# Reshaping a nanobody against threonylcarbamoyl-AMP synthase

The surface this nanobody covers on gammaproteobacterial threonylcarbamoyl-AMP synthase is formed by a helix near the N-terminus, together with a short helix and an extended loop near the C-terminus. Methionine, isoleucine, tyrosine and proline side chains lie there among polar and acidic ones. All structures and binding effects here are computed, and none is an experimental measurement.

Target sequence: MIYLSSMHVETAVSTLKQGGILAYPTEAVWGLGCDPFNQQAVLKLLALKQRPMAKGLILIAANVEQVEPYLQLLSSQERERVIETWQNSKQPTTWVVPVNPDFPQWVRGEHLSVAIRVSAHPPVQAVCSAFGGAIISTSANITGQPTALTAEQIVTIFADGIDYILPASLGGQKNPSQIRDARTGAVLRPS

Starting nanobody: QVQLQESGGGLVQAGGSLRLSCAASGSNYYILFEGWYRQAPGKEREFVATIFRLGGTKYADSVKGRFTISRDNAKNTVYLQMNSLKPEDTAVYYCAVEVLILTPGDEVDTYWGQGTQVTVSS

Here is the predicted structure of the unmutated complex.
Amino acid sequence: MIYLSSMHVETAVSTLKQGGILAYPTEAVWGLGCDPFNQQAVLKLLALKQRPMAKGLILIAANVEQVEPYLQLLSSQERERVIETWQNSKQPTTWVVPVNPDFPQWVRGEHLSVAIRVSAHPPVQAVCSAFGGAIISTSANITGQPTALTAEQIVTIFADGIDYILPASLGGQKNPSQIRDARTGAVLRPS
Amino acid sequence: QVQLQESGGGLVQAGGSLRLSCAASGSNYYILFEGWYRQAPGKEREFVATIFRLGGTKYADSVKGRFTISRDNAKNTVYLQMNSLKPEDTAVYYCAVEVLILTPGDEVDTYWGQGTQVTVSS
């Protein structure tokens, strides 16, 4: 097991703040991320994955406070359910939440919604906490190809396209998070 | 394996300058960290400076404004420019490079230079 140091986290944060692409392990798979409000960084990430902007991307965060501003269009009951799930469920859950049209198009894609996840995985928590906000989360693969399971595979797939690889381990989940609709509660993708 | 070749130390009077270099060689690794540490007699090794992959830098408070770290990617070499040197800067300076080993298993290892003496006389 690799032990994540403060210098590793600081390097990851420096990478994010400079518009770089970070590869990092999540609960189940390696992900790619960048600053979601840096348009150039997000477009670079989309190009690296050969992913159309229209499909949108996921935001991942360390805690509810980091994503609370994005929950403004939910009712009190909808918001409570989303927050309770992130705080109390053992099952990682991504919620698709409504957003205003002014929300960055390079994150939401063609949707008037954005997918958001709060992660309990310590490397994700460390990076997002030190960065001070949510980051982009997407699987570490070129569209249509298998997702990386190791840092060595990241280098093989993406070569020089990754600006930093966080030296940490996956969180032991076998499957990606489930995806649910914040307005209806419906499961859009089971885990 | 990674090999590190350090150079540039020596004796200098207070107020003077020195430039340390650290050239890395080898294959099948991904650099996670590169920087400089120092160890004065009777003291623990302490962080001096690091340069991040995209060019950002970090310095120990004791050297800010006087030392500058830089990298020549073509030569795989990191430099530490030390200006306005003080007797308190006297130490053995170590280049440190942490890498992911690019083999199955994602091992992390740290390589240290041999150490370069810097002596600042008053």

Numbering is sequential along each chain, with no antibody scheme applied. Mutations are always in the binder, and each candidate is built on and compared with the reference, the best design so far.

## 1. Y30F/F33V/L54R

Binder Y30 packs on target I165 and hydrogen-bonds to its backbone, F33 rests on target M7, and L54 lies against target T15, Q18 and D163. On this prediction, the three mutations make binding far weaker. The candidate has no reliable docked position, so we cannot read new contacts or single out a culprit.

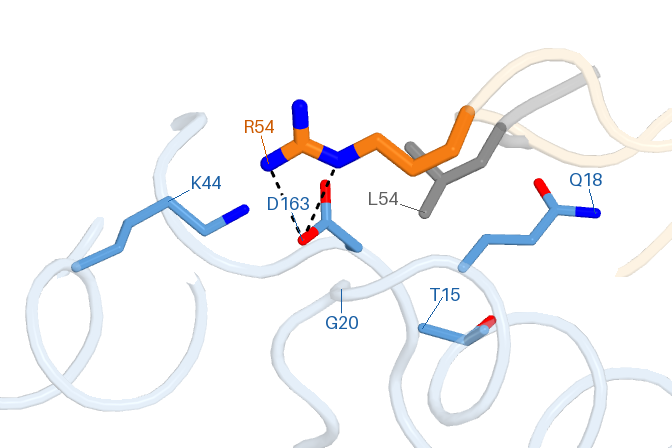
L54R near target T15, Q18 and D163, with the old side chain gray, the new one orange and target residues blue. Each close-up shows one of several predicted models, with close polar atoms joined by dashes; the text counts only contacts that most of the models share.

## 2. F33M/L100F/T103N

Binder F33 touches target M7, L100 packs on target A151, and T103 grazes target E152. The modelled candidate is about as sticky as the reference, which stays. M33 now meets target L4, M7 and H8, F100 adds I165 and P167, and N103 remains peripheral. Binder Y37 also engages the target's N-terminus, while K58 loses its packing on E10. Broader contact does not guarantee better predicted binding.

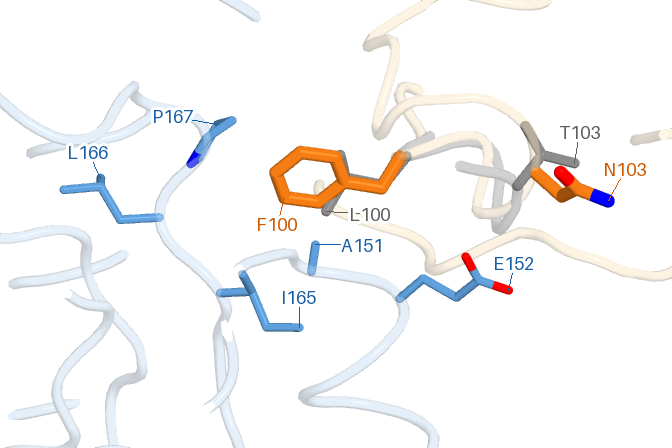
L100F and T103N with target A151, E152, I165 and P167.

## 3. T50V

Binder T50, in CDR2, packs on target M7, and valine swaps its hydroxyl for a methyl. The predicted affinity trails the reference by a wide margin. V50 still touches M7, and binder Y30 even gains target Y164, so the contacts do not explain the loss. Perhaps the hydroxyl supports the nanobody's own structure.

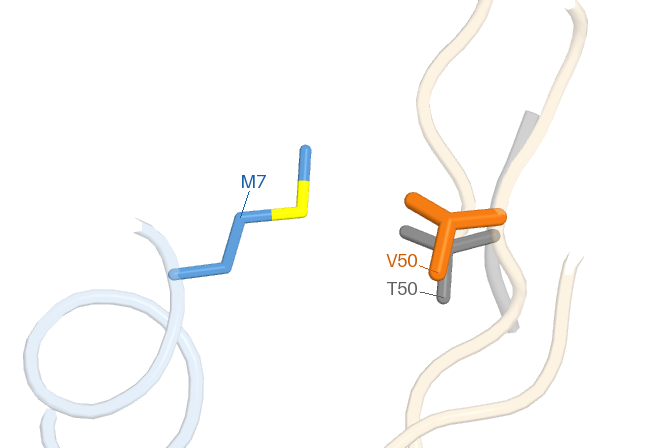
T50V beside target M7.

## 4. L32F/R53K/G56S

Binder L32 packs on target Y164 and P167. R53 leans on Y164 and hydrogen-bonds to the backbone of target D163, while G56 skims target S14 and Q18. In the model, this variant binds far less favorably than the reference, with no dependable placement. Phenylalanine may crowd the site, or lysine may lack arginine's hydrogen-bonding reach, but the effects cannot be separated.

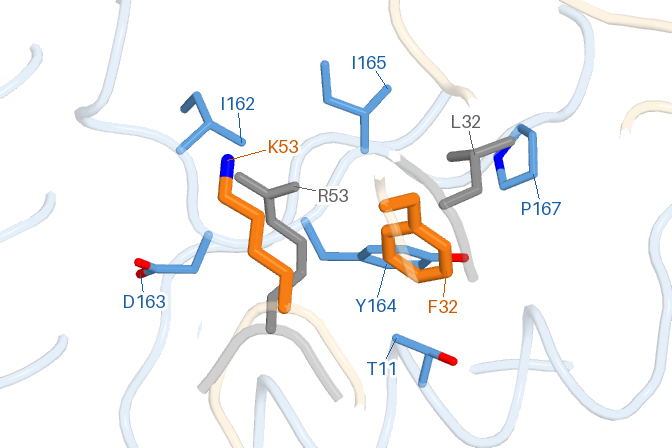
L32F and R53K, laid onto the reference pose, near target D163, Y164 and P167.

## 5. Y30F

This mutation, taken alone, removes the hydroxyl from the binder tyrosine that packs on target I165 and bonds to its backbone. It raises predicted affinity, and the candidate becomes the reference. F30 gives up the hydrogen bond but packs on both Y164 and I165, and the backbone of binder L32 gains a bond to Y164. The ring probably settles better on this nonpolar patch without a hydroxyl to satisfy. The failure of candidate 1 therefore likely involves its other mutations.

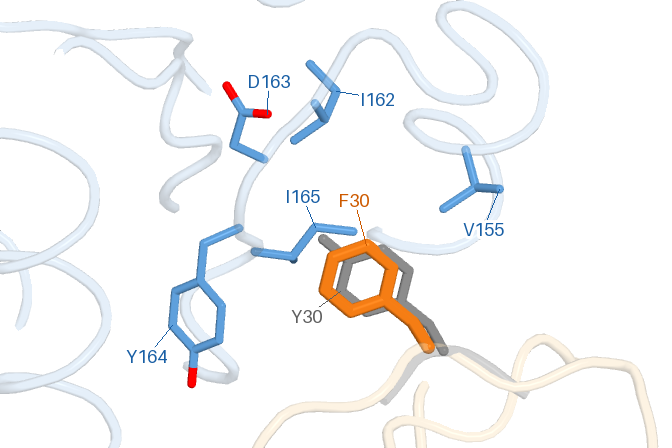
Y30F beside target I162, Y164 and I165.

## 6. I31G

Binder I31, in CDR1, only brushes target Y164. Compared with the reference, I31G is predicted to reduce affinity. The contact remains marginal, so the cause may be indirect: glycine could loosen the loop that presents F30 and L32.

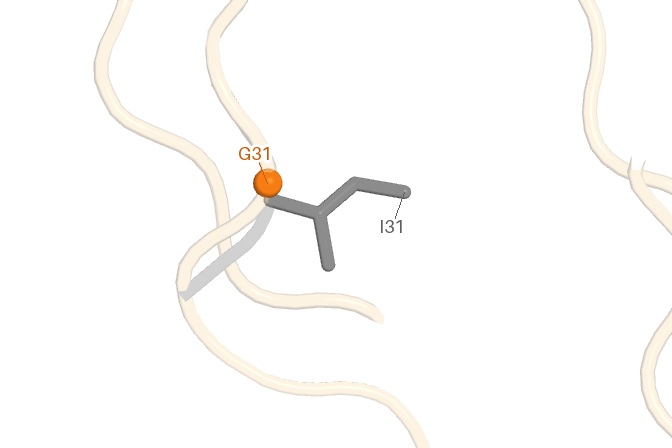
I31G, with no target residue close enough to be drawn.

## 7. F30R

Binder F30 packs on target Y164 and I165, and arginine puts a flexible, charged chain in its place. On this prediction, binding becomes much weaker. R30 leaves both partners to touch target V155 and hydrogen-bond to the backbones of A159 and I162. Those bonds apparently cannot repay the lost aromatic packing, consistent with phenylalanine outdoing tyrosine here.

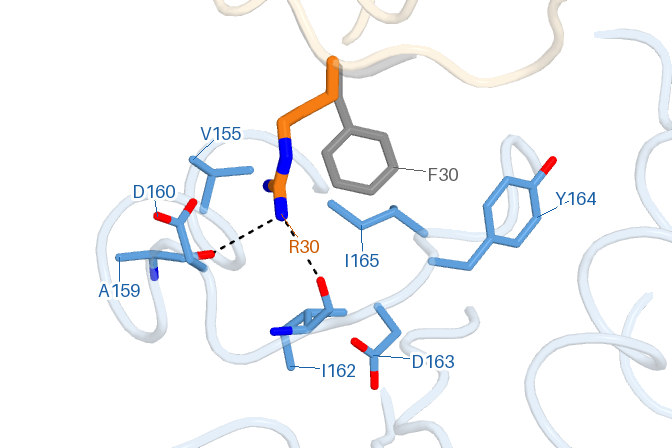
F30R among target V155, A159, I162, Y164 and I165.

## 8. T103V

Binder T103, in CDR3, makes only glancing contact with target E152. Valine renders the modelled binder less sticky. V103 is just as peripheral, so the contacts offer no explanation, though a nonpolar group beside a glutamate plausibly has little to gain.

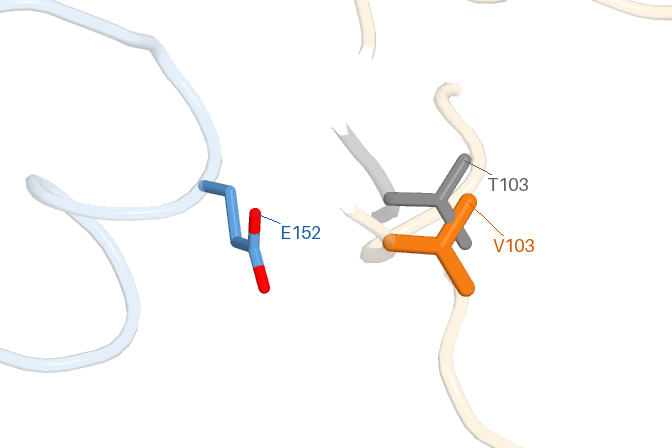
T103V beside target E152.

## 9. G55A

Binder G55 sits in CDR2, just within reach of target Q18. The computed affinity with alanine falls below that of the reference. A55 holds no lasting target contact, although binder F52 picks up target E10. This part of the loop may need a backbone conformation that glycine adopts more easily.

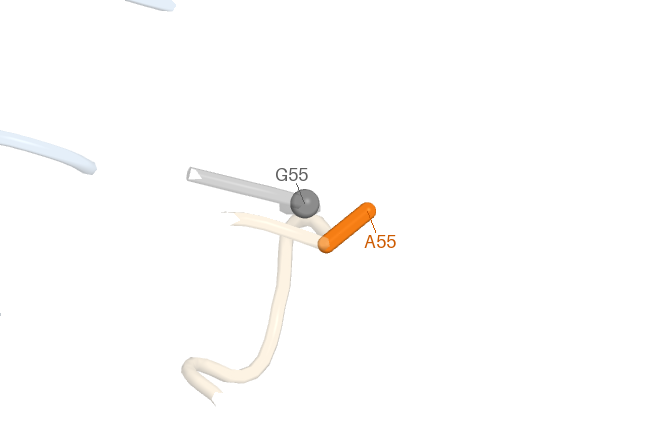
G55A, with no target residue near enough to appear.

## 10. E98F

Binder E98, at the base of CDR3, packs against target H8 and hydrogen-bonds to it. In the modelled complex, the E98F variant binds far less favorably. F98 finds no stable partner. Binder L32 and F33 now touch H8, but the L32 backbone bond to Y164 and the K58 packing on E10 disappear. The histidine seems to need a polar partner that nonpolar contact cannot replace.

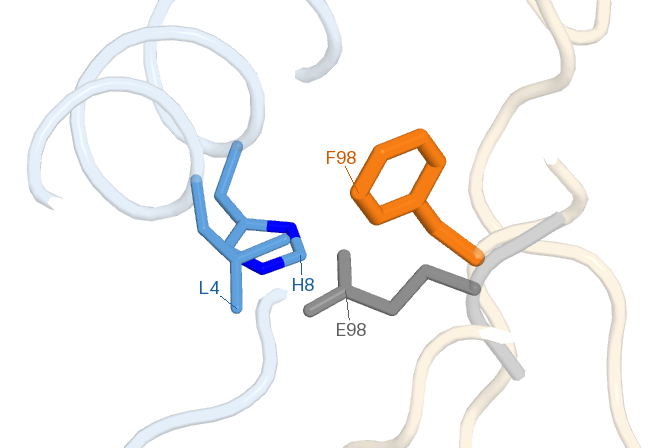
E98F with target L4 and H8.

## 11. I31R/T103G/D106L

Binder I31 and T103 graze target Y164 and E152, respectively. D106 packs on target T150 and A151 and hydrogen-bonds to the backbones of A151 and E152. Together these mutations raise predicted affinity, and all three enter the reference.

L106 trades the aspartate's contacts for packing on target P167 and A168. R31 makes no persistent contact, G103 stays marginal, and the L32 backbone bond to Y164 is lost. Leucine on a nonpolar patch is an attractive explanation, perhaps helped by flexibility at G103, but no mutation is tested alone.

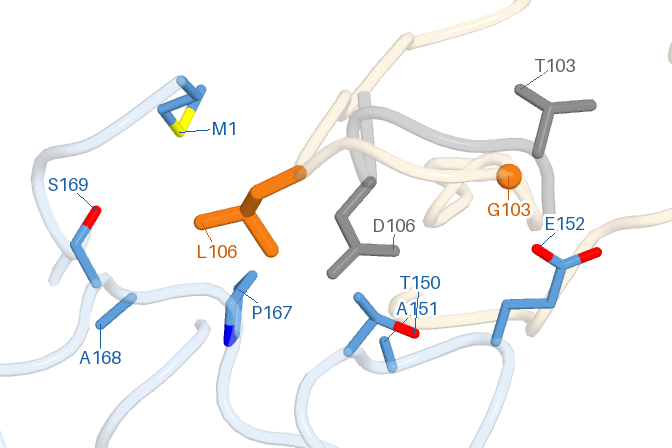
D106L and T103G near target T150, A151, E152, P167 and A168.

## 12. E34M/F52I/G56A

Binder E34 has no regular target partner, F52 covers target M7, T11 and S14, and G56 brushes target Q18. The trio is predicted to enhance affinity and is carried forward.

I52 touches only S14, A56 packs on Q18, M34 stays out of contact, and binder T50 leaves M7. Binder R53 exchanges its bond to the D163 backbone for bonds to the backbones of target D160 and I162, while packing on D163. A smaller residue at 52 may let CDR2 reseat, though the credit belongs to the set.

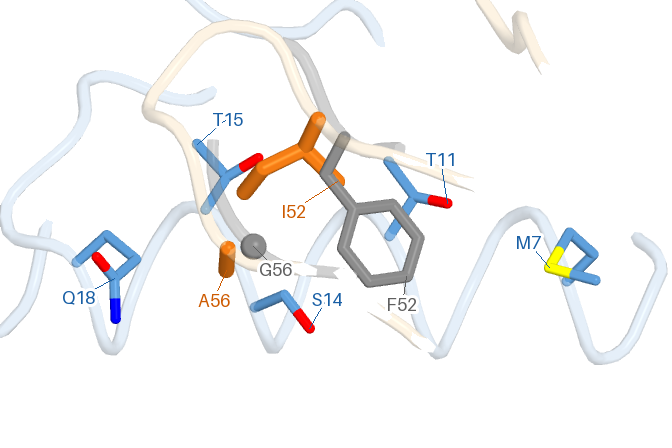
F52I and G56A along target M7, T11, S14, T15 and Q18.

## 13. F30Q/A56I/P104M

Binder F30 packs on target Y164 and I165, A56 meets target Q18, and P104 skims target T150 and E152. On this prediction, the combination weakens binding sharply, and no trustworthy pose emerges. Losing the ring at 30 is a reasonable suspect given F30R, but extra bulk at 56 or removal of the proline could also contribute.

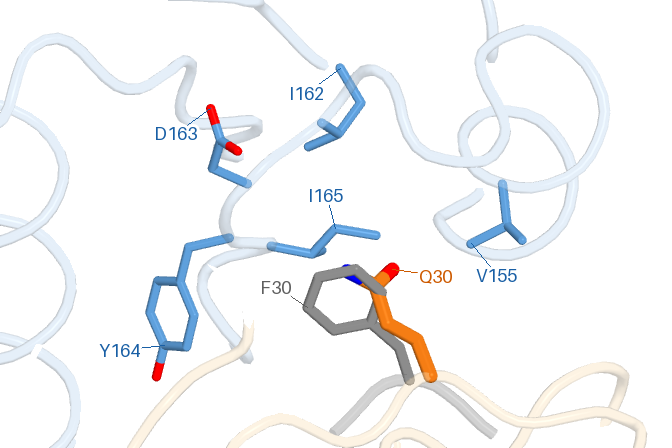
F30Q near target V155, Y164 and I165.

## 14. F33V

Binder F33 lies on target M7, and valine shortens it considerably. The modelled binder becomes less sticky. V33 leaves M7 and only grazes target T11. Binder F30 and L106 gain contacts, but the L32 packing on P167, the E98 packing on H8 and the R53 bond to I162 are lost.

Valine is probably too short to reach M7, which methionine still touches in candidate 2. This loss is milder than that of candidate 1, hinting that L54R contributes there, although the backgrounds differ.

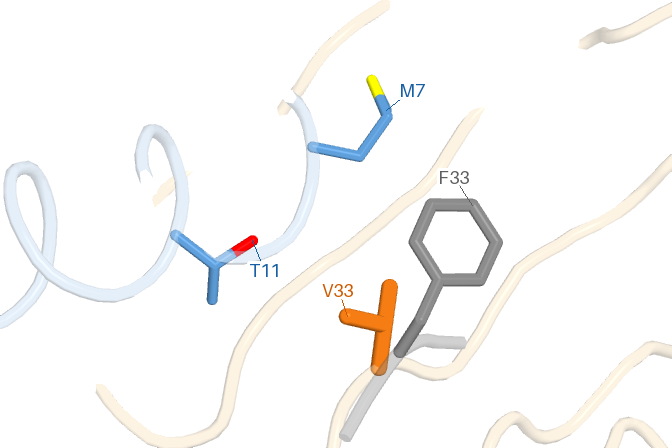
F33V with target M7 and T11.

## 15. L32V/R53L/L100Y

Binder L32 packs on target Y164 and P167, and L100 on target I165. R53 bonds to the backbones of target D160 and I162 and forms a salt bridge with D163. The predicted affinity falls far short of the reference, with no credible binding geometry. Leucine cannot make the arginine's polar interactions, a plausible cause, but the changes at 32 and 100 may matter too.

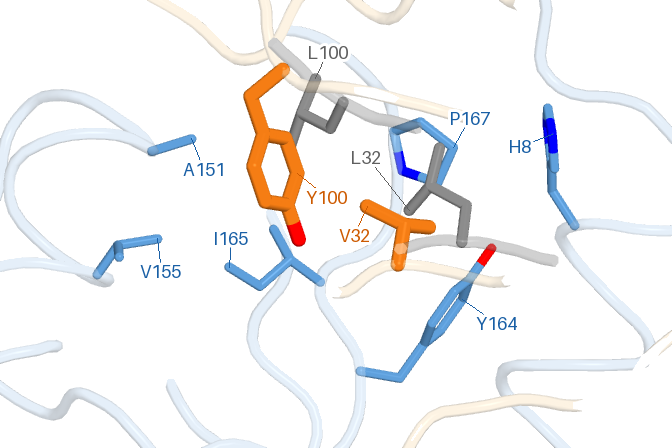
L32V and L100Y near target A151, Y164, I165 and P167.

## What the target wants from a binder

The best design is candidate 12, which carries Y30F/I31R/E34M/F52I/G56A/T103G/D106L. It is predicted to bind far better than the starting nanobody, with a confidently modelled interface.

Final sequence: QVQLQESGGGLVQAGGSLRLSCAASGSNYFRLFMGWYRQAPGKEREFVATIIRLGATKYADSVKGRFTISRDNAKNTVYLQMNSLKPEDTAVYYCAVEVLILGPGLEVDTYWGQGTQVTVSS

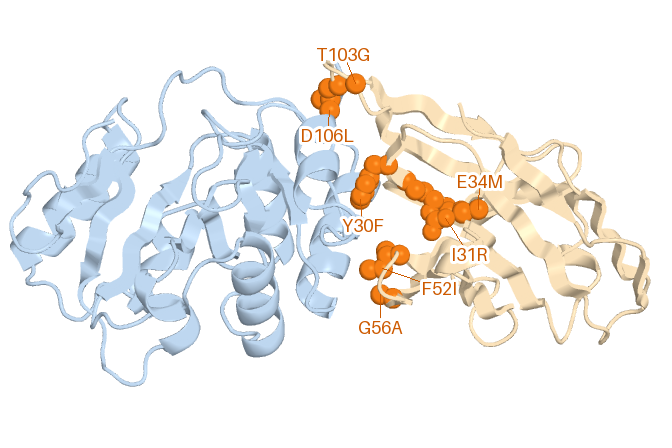
The final complex, with the target pale blue, the binder pale orange and side chains that differ from the start as orange spheres.

The predictions favor nonpolar cover for target Y164 through A168. Phenylalanine is the best residue tried at binder position 30, and leucines at 32, 100 and 106 complete the patch. Beside it, binder L102 packs on target E152 and V155, and V108 on target I2.

On the N-terminal helix, the predictions favor a side chain at binder 33 long enough to join F47 on target M7. The aliphatic I52, L54 and A56 cover target S14 and Q18, though their individual contributions are untested. Polar partners are retained at three points: binder E98 for target H8, K58 for target E10, and R53 for target D163 and the nearby backbone. Of these, only E98 is tested alone.

The modelled results argue against arginine at binder 30, valine at 33 and phenylalanine at 98. They also discourage T50V, I31G, G55A and T103V, where the contacts change little, so even conservative or peripheral mutations deserve caution.